# Refining an antibody Fv against a Niveibacterium hemerythrin domain-containing protein

The starting design is an antibody Fv that sits on a mostly helical face of its target, a hemerythrin domain-containing protein from Niveibacterium sp. All structures and binding effects described here are computed, not measured.

Target sequence: MKRTAHLRPLSREHHAALRLASHLGQANSPEALEAAVADALALRPELLAHFRFEETVLIPELERFGEGTLVAQLRADHEVLIDFLASAPRMRRHAASFAQLLNEHVRFEERVLFPALEGHWDRNGHPPAWPQHAAGNDQDADMGADDGR

Starting design: VH: DVQLQESGPSLVKPSQTLSLTCSVTGDSITSKLWSWIRKFPGNRLEYMGFVLDDVNREYNPSLKSRISITRDTSKNQYYLDLNSVTTEDTATYYCANADFDYWGQGTLVTVSA VL: DIVLTQSPATLSVTPGNSVSLSCRASQSIIVFLHWYQQKSHESPRLLIKYAFRRLSGIPSRFSGSGSGTDFTLSINSVETEDFGMYFCQQFKNLLGTFGGGTKLEIK

Folding the sequences together gives this model.
């Protein structure tokens, strides 16, 4: 029911990603769009670290459990999201699509990927050691990321 | 550079199994998607399916009961088997990598009595 | 089921003129659309990834645009080597599907 401790830091980071997706998707003026893109650029180091952690730590676990199709989806989403984050002009031109993909990607992780990992860990045992994630925002005590919203 | 090459028969009789091999050089077939695509007379392309590993395979629903895609990592090859072929399976068959930036040359397979 | 509809089916053009080829998806695929060229007796050649990203080695006269459901491949100043078939492919799902193609032919 509650997110396992191994995944809670990633779920906390999803709150900021979903807020960003909302700002990008609701931007209805040039000024609002520029503000949303600036927010994306400010969040970019944390998002890239988030994707890197998932690729280096979660993908080996998913592969060990035979979840290769989930890995393929994770990598494809990350490639496109990283490509958007690399270019402010691209984010401006495709803001609605970037927002949609970011939202759907977070939902995929919260509703499909993380439950699959948790199910496998429940059956086969949790990892004994967990690499520390680069967490600039450990002060979020109210972690309600289980909704994926 | 990645290179893919299809091999197998150019003529197959109706009701038989069409079996093709894709030989891959310049990359390992482990942990990546490897695809089969065919082009019919009249220039229509059909994505047939992929293999990723021993448990992760997906097939076009229109072919699901007749198709199998398998691999042999020791030979760095993957395979297409299409059962119970008809003349409507006459096509040029291609193998392709995960990103679709490398394709084999294609092999024409004719299904004829 | 994601259906891709390409239009027109055939496009006749005099070399030097510019053209646009259309691909429409039955539901949003965001930017998960590839464009291919296939000349006679050749394998498909990937031109554009993710609706807008031209591959290295593809001439700059090719460009892709669109997102969601409506996508365009543009060829500025068509050259004689550009004649052939053009396909779009979605891969929002891992089982990607192809459009019916557009034949680009000399006028």
């Amino acid at each position: 029911m509650k997110r396992t401790a191994h995944l809670r830091p990633l779920s906390r980071e999803h709150h900021a990603a979903l807020r960003l997706a909302s700002h990008l998707g609701q931007a209805n003026s040039p000024e609002a769009l520029e503000a949303a893109v600036a927010d994306a650029l400010a969040l970019r180091p944390e998002l890239l670290a988030h994707f890197r952690f998932e690729e280096t730590v979660l993908i080996p676990e998913l592969e060990r459990f035979g979840e290769g199709t989930l890995v393929a989806q994770l990598r494809a989403d990350h490639e496109v999201l990283i490509d958007f984050l690399a270019s402010a002009p691209r984010m401006r031109r495709h803001a609605a699509s970037f927002a949609q993909l970011l939202n759907e990607h977070v939902r995929f992780e919260e509703r499909v990927l993380f439950p699959a990992l948790e199910g496998h860990w429940d059956r086969n045992g949790h990892p004994p050691a967990w690499p520390q994630h680069a967490a600039g925002n450990d002060q979020d005590a109210d972690m309600g990321a289980d909704d994926g919203r | 550079d990645v290179q893919l090459q299809e091999s197998g028969p150019s003529l197959v009789k109706p009701s038989q199994t069409l079996s093709l091999t894709c030989s891959v050089t310049g990359d390992s077939i482990t942990s990546k998607l490897w695809s089969w695509i065919r082009k019919f007379p009249g220039n229509r392309l059909e994505y047939m399916g992929f293999v990723l590993d021993d448990v992760n395979r997906e097939y076009n629903p229109s072919l699901k009961s007749r198709i199998s895609i398998t691999r042999d990592t020791s030979k760095n090859q993957y395979y297409l088997d299409l059962n119970s072929v008809t003349t409507e399976d006459t096509a040029t068959y291609y193998c392709a990598n995960a990103d679709f930036d490398y394709w084999g040359q294609g092999t024409l397979v004719t299904v004829s009595a | 089921d994601i259906v891709l509809t390409q239009s027109p089916a055939t496009l006749s053009v005099t070399p030097g003129n510019s053209v646009s080829l259309s691909c429409r998806a039955s539901q949003s695929i965001i930017v998960f659309l590839h464009w291919y060229q296939q000349k006679s007796h050749e394998s498909p050649r990937l031109l554009i990834k993710y609706a807008f990203r031209r591959l290295s080695g593809i001439p700059s006269r090719f460009s892709g645009s669109g997102s969601g459901t409506d996508f365009t491949l543009s060829i500025n100043s068509v050259e004689t080597e550009d004649f052939g078939m053009y396909f779009c492919q979605q891969f929002k799902n891992l089982l990607g599907t192809f459009g019916g193609g557009t034949k680009l032919e000399i006028k």

Numbering is sequential along each chain. Binder residues are marked VH or VL; unmarked residues belong to the target.

VL supplies most of the interface. VL Ile30, VL Val31 and VL Phe32 cover a hydrophobic patch formed by Val80, Phe84 and Leu101. VL Lys49 and VL Arg53 form salt bridges with Glu79, and VL Lys92 pairs with Glu104. VH rests mainly around Gly66, Gly68 and Thr69. This design is the current lead until a mutant improves on it.

## Mutant 1

Q: What happens on changing VH Ser31 to Thr and VL Tyr50 to Phe?

A: Predicted affinity is lower. VH Ser31 only grazes Glu63, while VL Tyr50 hydrogen-bonds to Glu79 and lies against it and Val80. Phe lacks the hydroxyl for that bond, but the mutant cannot be placed reliably, and neither replacement can be blamed alone.

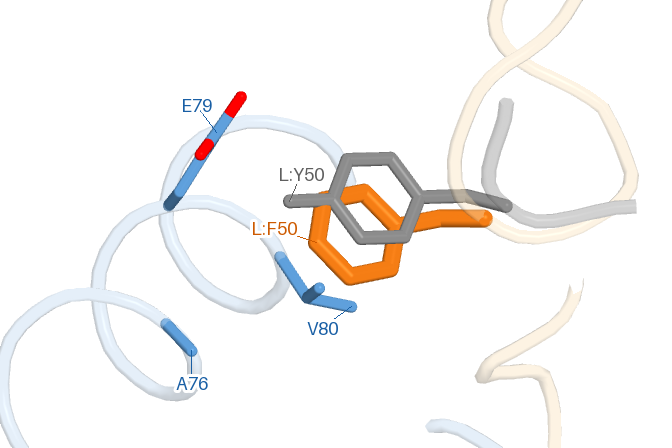
VL Tyr50 to Phe beside Ala76, Glu79 and Val80, with the old side chain gray, the new one orange and target residues blue. Each close-up shows one of several predicted models, with close polar atoms joined by dashes; the text counts only contacts that most of the models share.

## Mutant 2

Q: How does VH Leu33 to Asp fare?

A: It lowers predicted affinity. The leucine just reaches Ala72, which offers a carboxylate no charged partner. That mismatch may matter, though the mutant's binding geometry is uncertain.

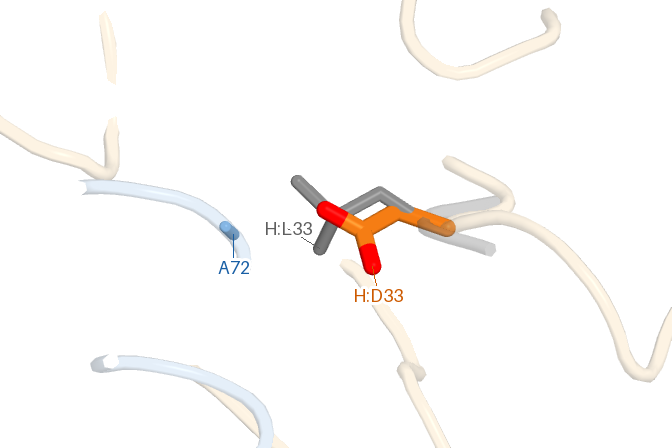
VH Leu33 to Asp near Ala72, overlaid on the earlier design's pose.

## Mutant 3

Q: What does VH Asn56 to Asp do?

A: Predicted affinity falls. This CDR-H2 asparagine hydrogen-bonds to the Gly66 backbone and rests against Gly68 and Thr69. Asp has a similar shape but trades a hydrogen-bond donor for negative charge, a plausible cost that no dependable model confirms.

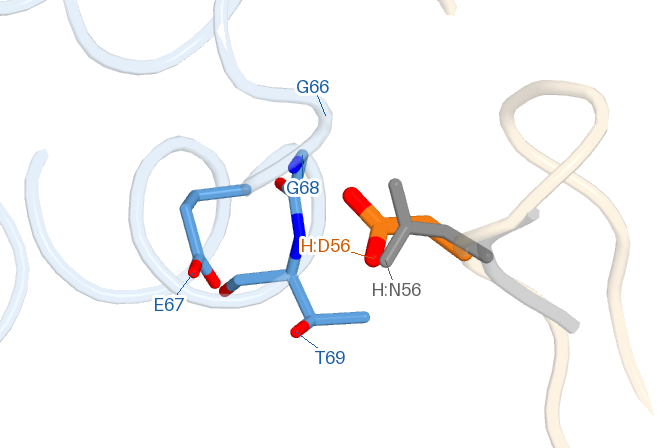
VH Asn56 to Asp beside Gly66 through Thr69, overlaid on the earlier design's pose.

## Mutant 4

Q: What follows from VL Ser28 to Tyr?

A: The mutant has lower predicted affinity. The CDR-L1 serine brushes Gln100. A large ring may be hard to accommodate here, but its contacts cannot be assigned with confidence.

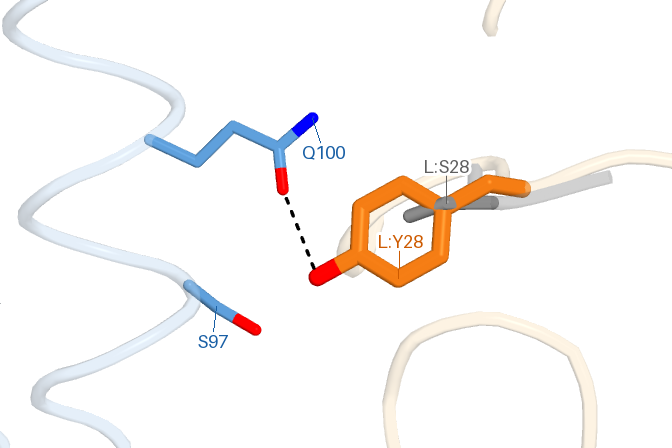
VL Ser28 to Tyr near Ser97 and Gln100.

## Mutant 5

Q: What about VH Ser31 to Gly together with VH Leu33 to Phe?

A: The pair lowers predicted affinity. The original CDR-H1 residues make only glancing contact with Glu63 and Ala72, respectively. Gly adds flexibility and Phe adds bulk, but their effects cannot be separated, and no trustworthy bound arrangement emerges.

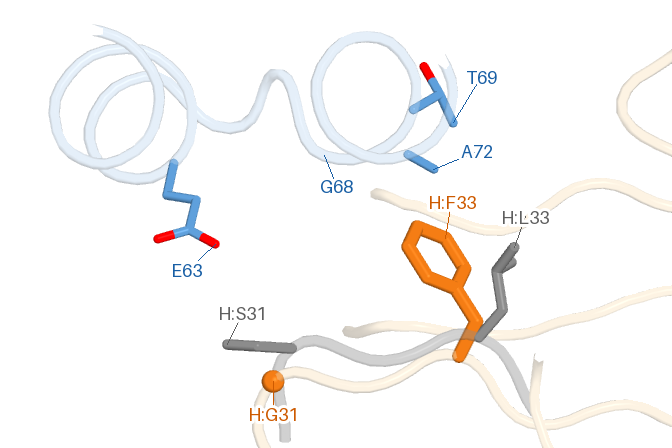
VH Ser31 to Gly and VH Leu33 to Phe near Glu63 and Ala72, overlaid on the earlier design's pose.

## Mutant 6

Q: How does the design respond to VH Asp53 to Glu?

A: Predicted affinity is lower, so the starting design remains the current lead. The aspartate skims Gly68. Glu carries the same charge farther out, but its placement is uncertain and the contacts leave the result unexplained.

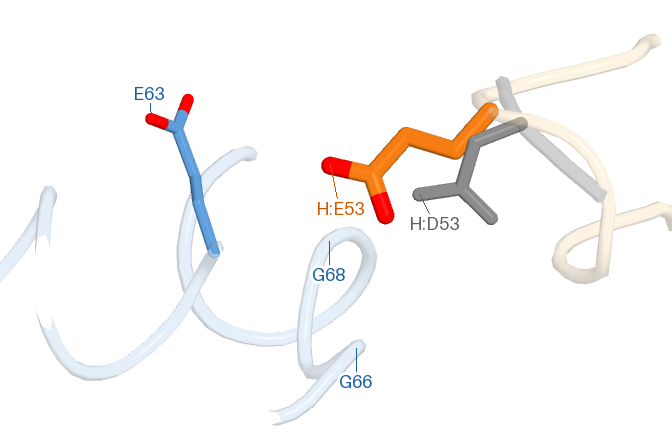
VH Asp53 to Glu near Glu63, Gly66 and Gly68.

## Mutant 7

Q: What does VL Arg53 to Lys do?

A: Predicted affinity is far higher, and this mutant becomes the current lead. Where the CDR-L2 arginine pairs with Glu79, the lysine lies against Asp83 and forms a salt bridge there. Since VL Lys49 already engages Glu79, the gain may come from giving each acid on this helix its own positive partner.

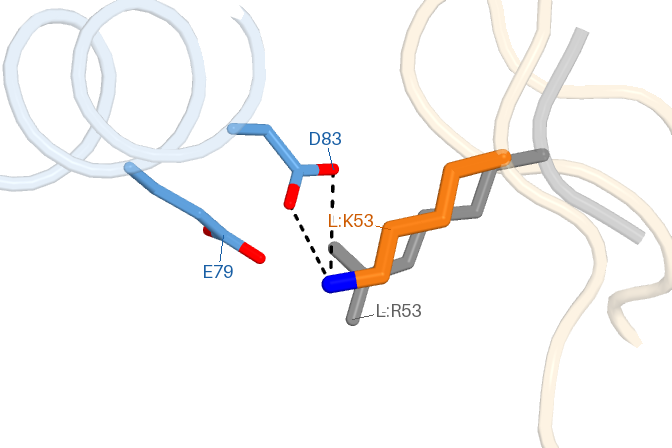
VL Arg53 to Lys with Glu79 and Asp83.

## Mutant 8

Q: How does VL Phe52 to Tyr fare?

A: Predicted affinity rises, and the replacement is kept. In the current lead, the phenylalanine leans on Phe84 and Arg90. Tyr sits against Asp83, Phe84 and His94 and hydrogen-bonds to Asp83. This polar contact seems to outweigh two losses: the packing of VL Lys53 against Asp83, and a hydrogen bond from VL Ser67 to Ser97.

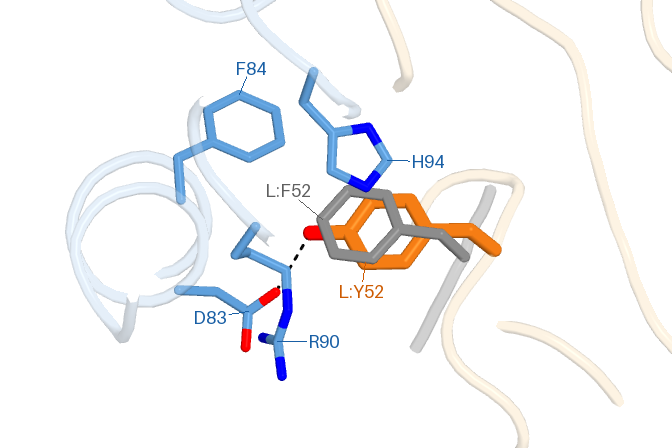
VL Phe52 to Tyr among Asp83, Phe84, Arg90 and His94.

## Mutant 9

Q: What comes of combining VH Ala98 to Gly with VL Leu94 to Phe?

A: Predicted affinity drops below that of the current lead. Neither residue at VH position 98 touches the target consistently. In CDR-L3, VL Leu94 meets Thr69 and Ala72, whereas Phe meets only Thr69. Either replacement could be responsible.

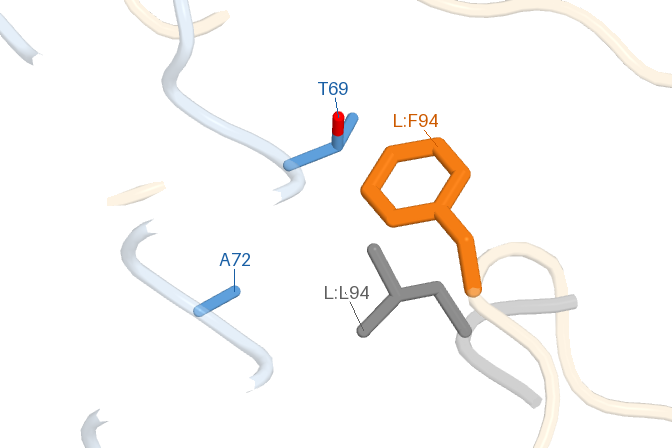
VL Leu94 to Phe beside Thr69 and Ala72.

## Mutant 10

Q: What does VL Leu94 to Phe do on its own?

A: It gives lower predicted affinity. The ring retains Thr69 and Ala72 and reaches Gln73, but VH Asn56 loses contact with Thr69, as does VL Phe32 with Ala76. The extra bulk may unsettle neighboring packing.

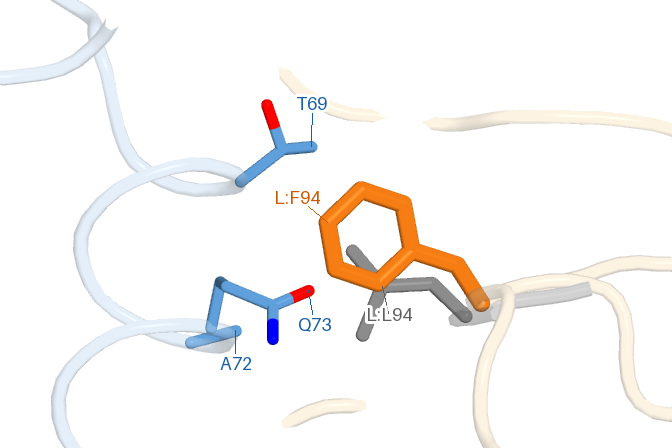
VL Leu94 to Phe with Thr69, Ala72 and Gln73.

## Mutant 11

Q: What happens with VH Leu52 to Glu plus VL Ser28 to His?

A: Predicted affinity is far lower. Glu keeps the leucine's contact with Gly68 and adds a hydrogen bond to its backbone. VL Ser28 hydrogen-bonds to Gln100 in the current lead, while His scarcely reaches it. Losing that bond, partly burying a charge, or both could account for the drop.

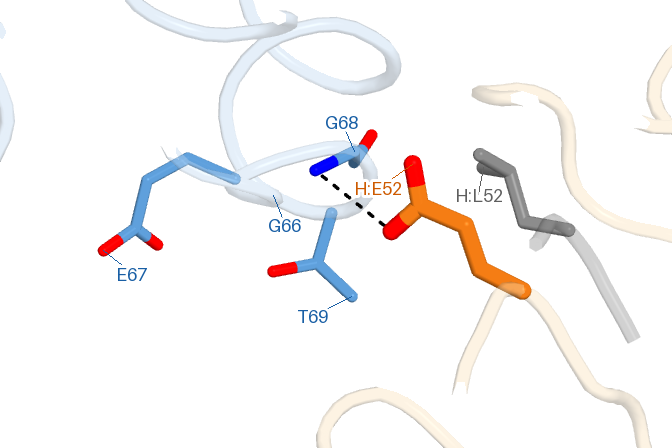
VH Leu52 to Glu beside Gly66 through Thr69.

## Mutant 12

Q: What about VL Arg54 to Ser together with VL Phe91 to Val?

A: Predicted affinity is higher, and both replacements join the current lead. Neither position makes lasting contact with the target before or after, so direct contacts do not explain the gain. An effect on loop shape is possible, and neither replacement can take sole credit.

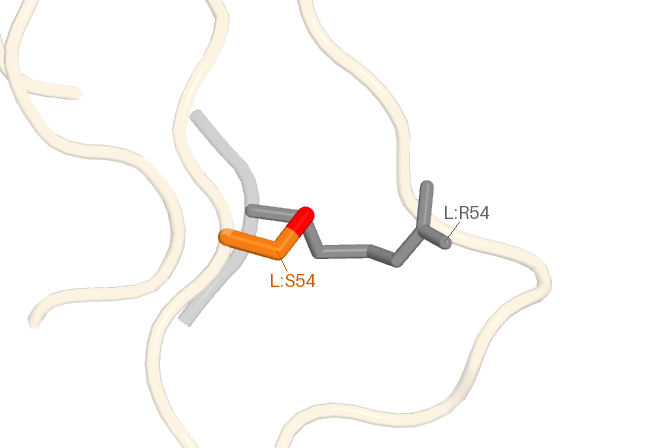
VL Arg54 to Ser, with no target residue close enough to draw.

## Mutant 13

Q: How does VL Leu94 to Phe fare in this updated background?

A: Once more, predicted affinity is lower. Leu here touches only Thr69, and Phe adds Ala72 and Gln73. However, VL Phe32 parts from Ala76 and VL Tyr50 loses its hydrogen bond to Glu79, suggesting that the local gain costs more elsewhere.

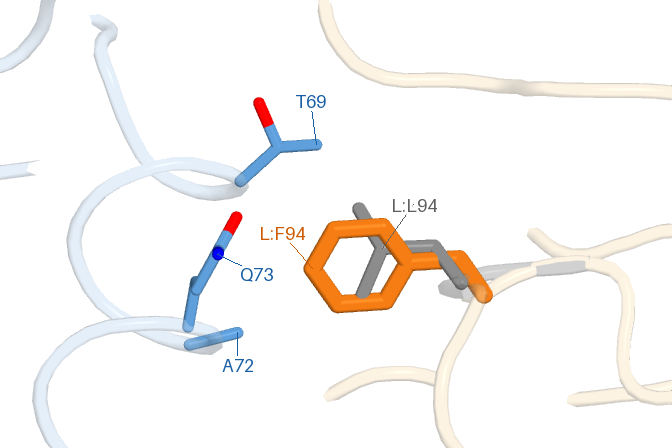
VL Leu94 to Phe near Thr69, Ala72 and Gln73.

## Mutant 14

Q: What follows from VL Ile30 to Leu?

A: The replacement lowers predicted affinity. Ile fits against Ser97, Gln100 and Leu101, while Leu misses Ser97. VL Tyr52 gains contact with Arg90 and VL Ser67 regains its hydrogen bond to Ser97, apparently without compensating. Branching close to the backbone may suit this helix surface better.

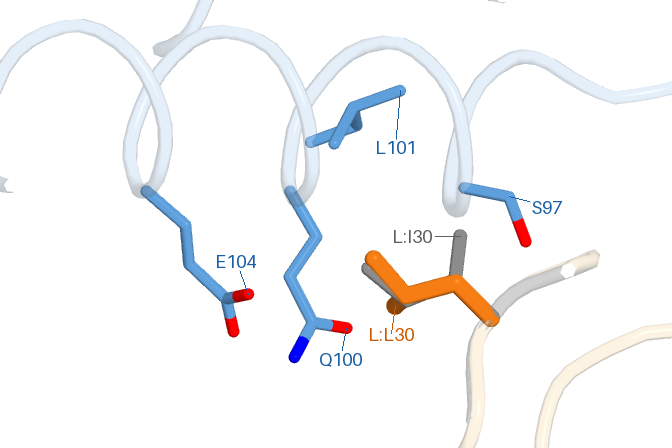
VL Ile30 to Leu among Ser97, Gln100, Leu101 and Glu104.

## Mutant 15

Q: How does the design respond to VL Tyr52 to Glu?

A: Predicted affinity is essentially unchanged, and the current lead keeps Tyr. Glu gives up Asp83 and Phe84 but stays against His94, hydrogen-bonds to it and forms a salt bridge with Arg93. Elsewhere, VL Val31 reaches Val80, VL Lys53 adds a salt bridge to Glu79 and VL Ser67 hydrogen-bonds to His94, while VL Tyr50 loses its bond to Glu79. The gains and losses appear to balance.

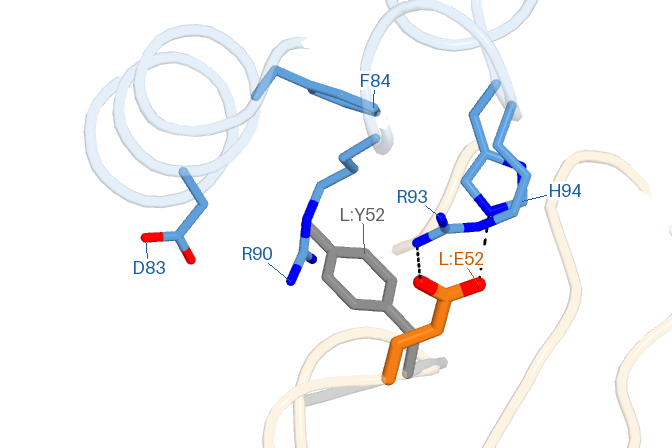
VL Tyr52 to Glu among Asp83, Phe84, Arg93 and His94.

## What this target wants from a binder

The best design overall carries VL Arg53 to Lys, VL Phe52 to Tyr, VL Arg54 to Ser and VL Phe91 to Val. Its predicted affinity is far higher than the starting design's, and its interface is modelled with confidence.

Final design: VH: DVQLQESGPSLVKPSQTLSLTCSVTGDSITSKLWSWIRKFPGNRLEYMGFVLDDVNREYNPSLKSRISITRDTSKNQYYLDLNSVTTEDTATYYCANADFDYWGQGTLVTVSA VL: DIVLTQSPATLSVTPGNSVSLSCRASQSIIVFLHWYQQKSHESPRLLIKYAYKSLSGIPSRFSGSGSGTDFTLSINSVETEDFGMYFCQQVKNLLGTFGGGTKLEIK

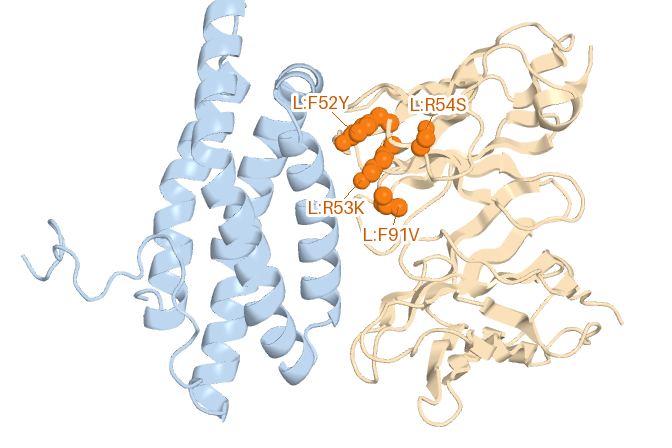
The final complex, with the target pale blue, the binder pale orange and side chains that differ from the start as orange spheres.

The predictions favor positive charges matched to the target's acids: VL Lys49 for Glu79, VL Lys92 for Glu104 and, most clearly, VL Lys53 for Asp83. VL Tyr50 and VL Tyr52 combine packing with hydrogen bonds to Glu79 and Asp83, although Glu at VL position 52 does about as well through different polar partners.

They also favor hydrophobic cover of Val80, Phe84 and Leu101 by VL Ile30, VL Val31 and VL Phe32. Around Gly66 to Thr69, the contacts come from uncharged side chains: VH Phe50, VH Leu52, VH Asn56 and VL Leu94. Away from direct contact, the smaller VL Ser54 and VL Val91 are favored as a pair.

The predictions argue against Asp at VH positions 33 and 56, Glu at VH position 53, Tyr at VL position 28 and Leu at VL position 30, and strongly against combining VH Glu52 with VL His28. They also disfavor Phe at VL position 94, even when it touches more of the target than Leu does.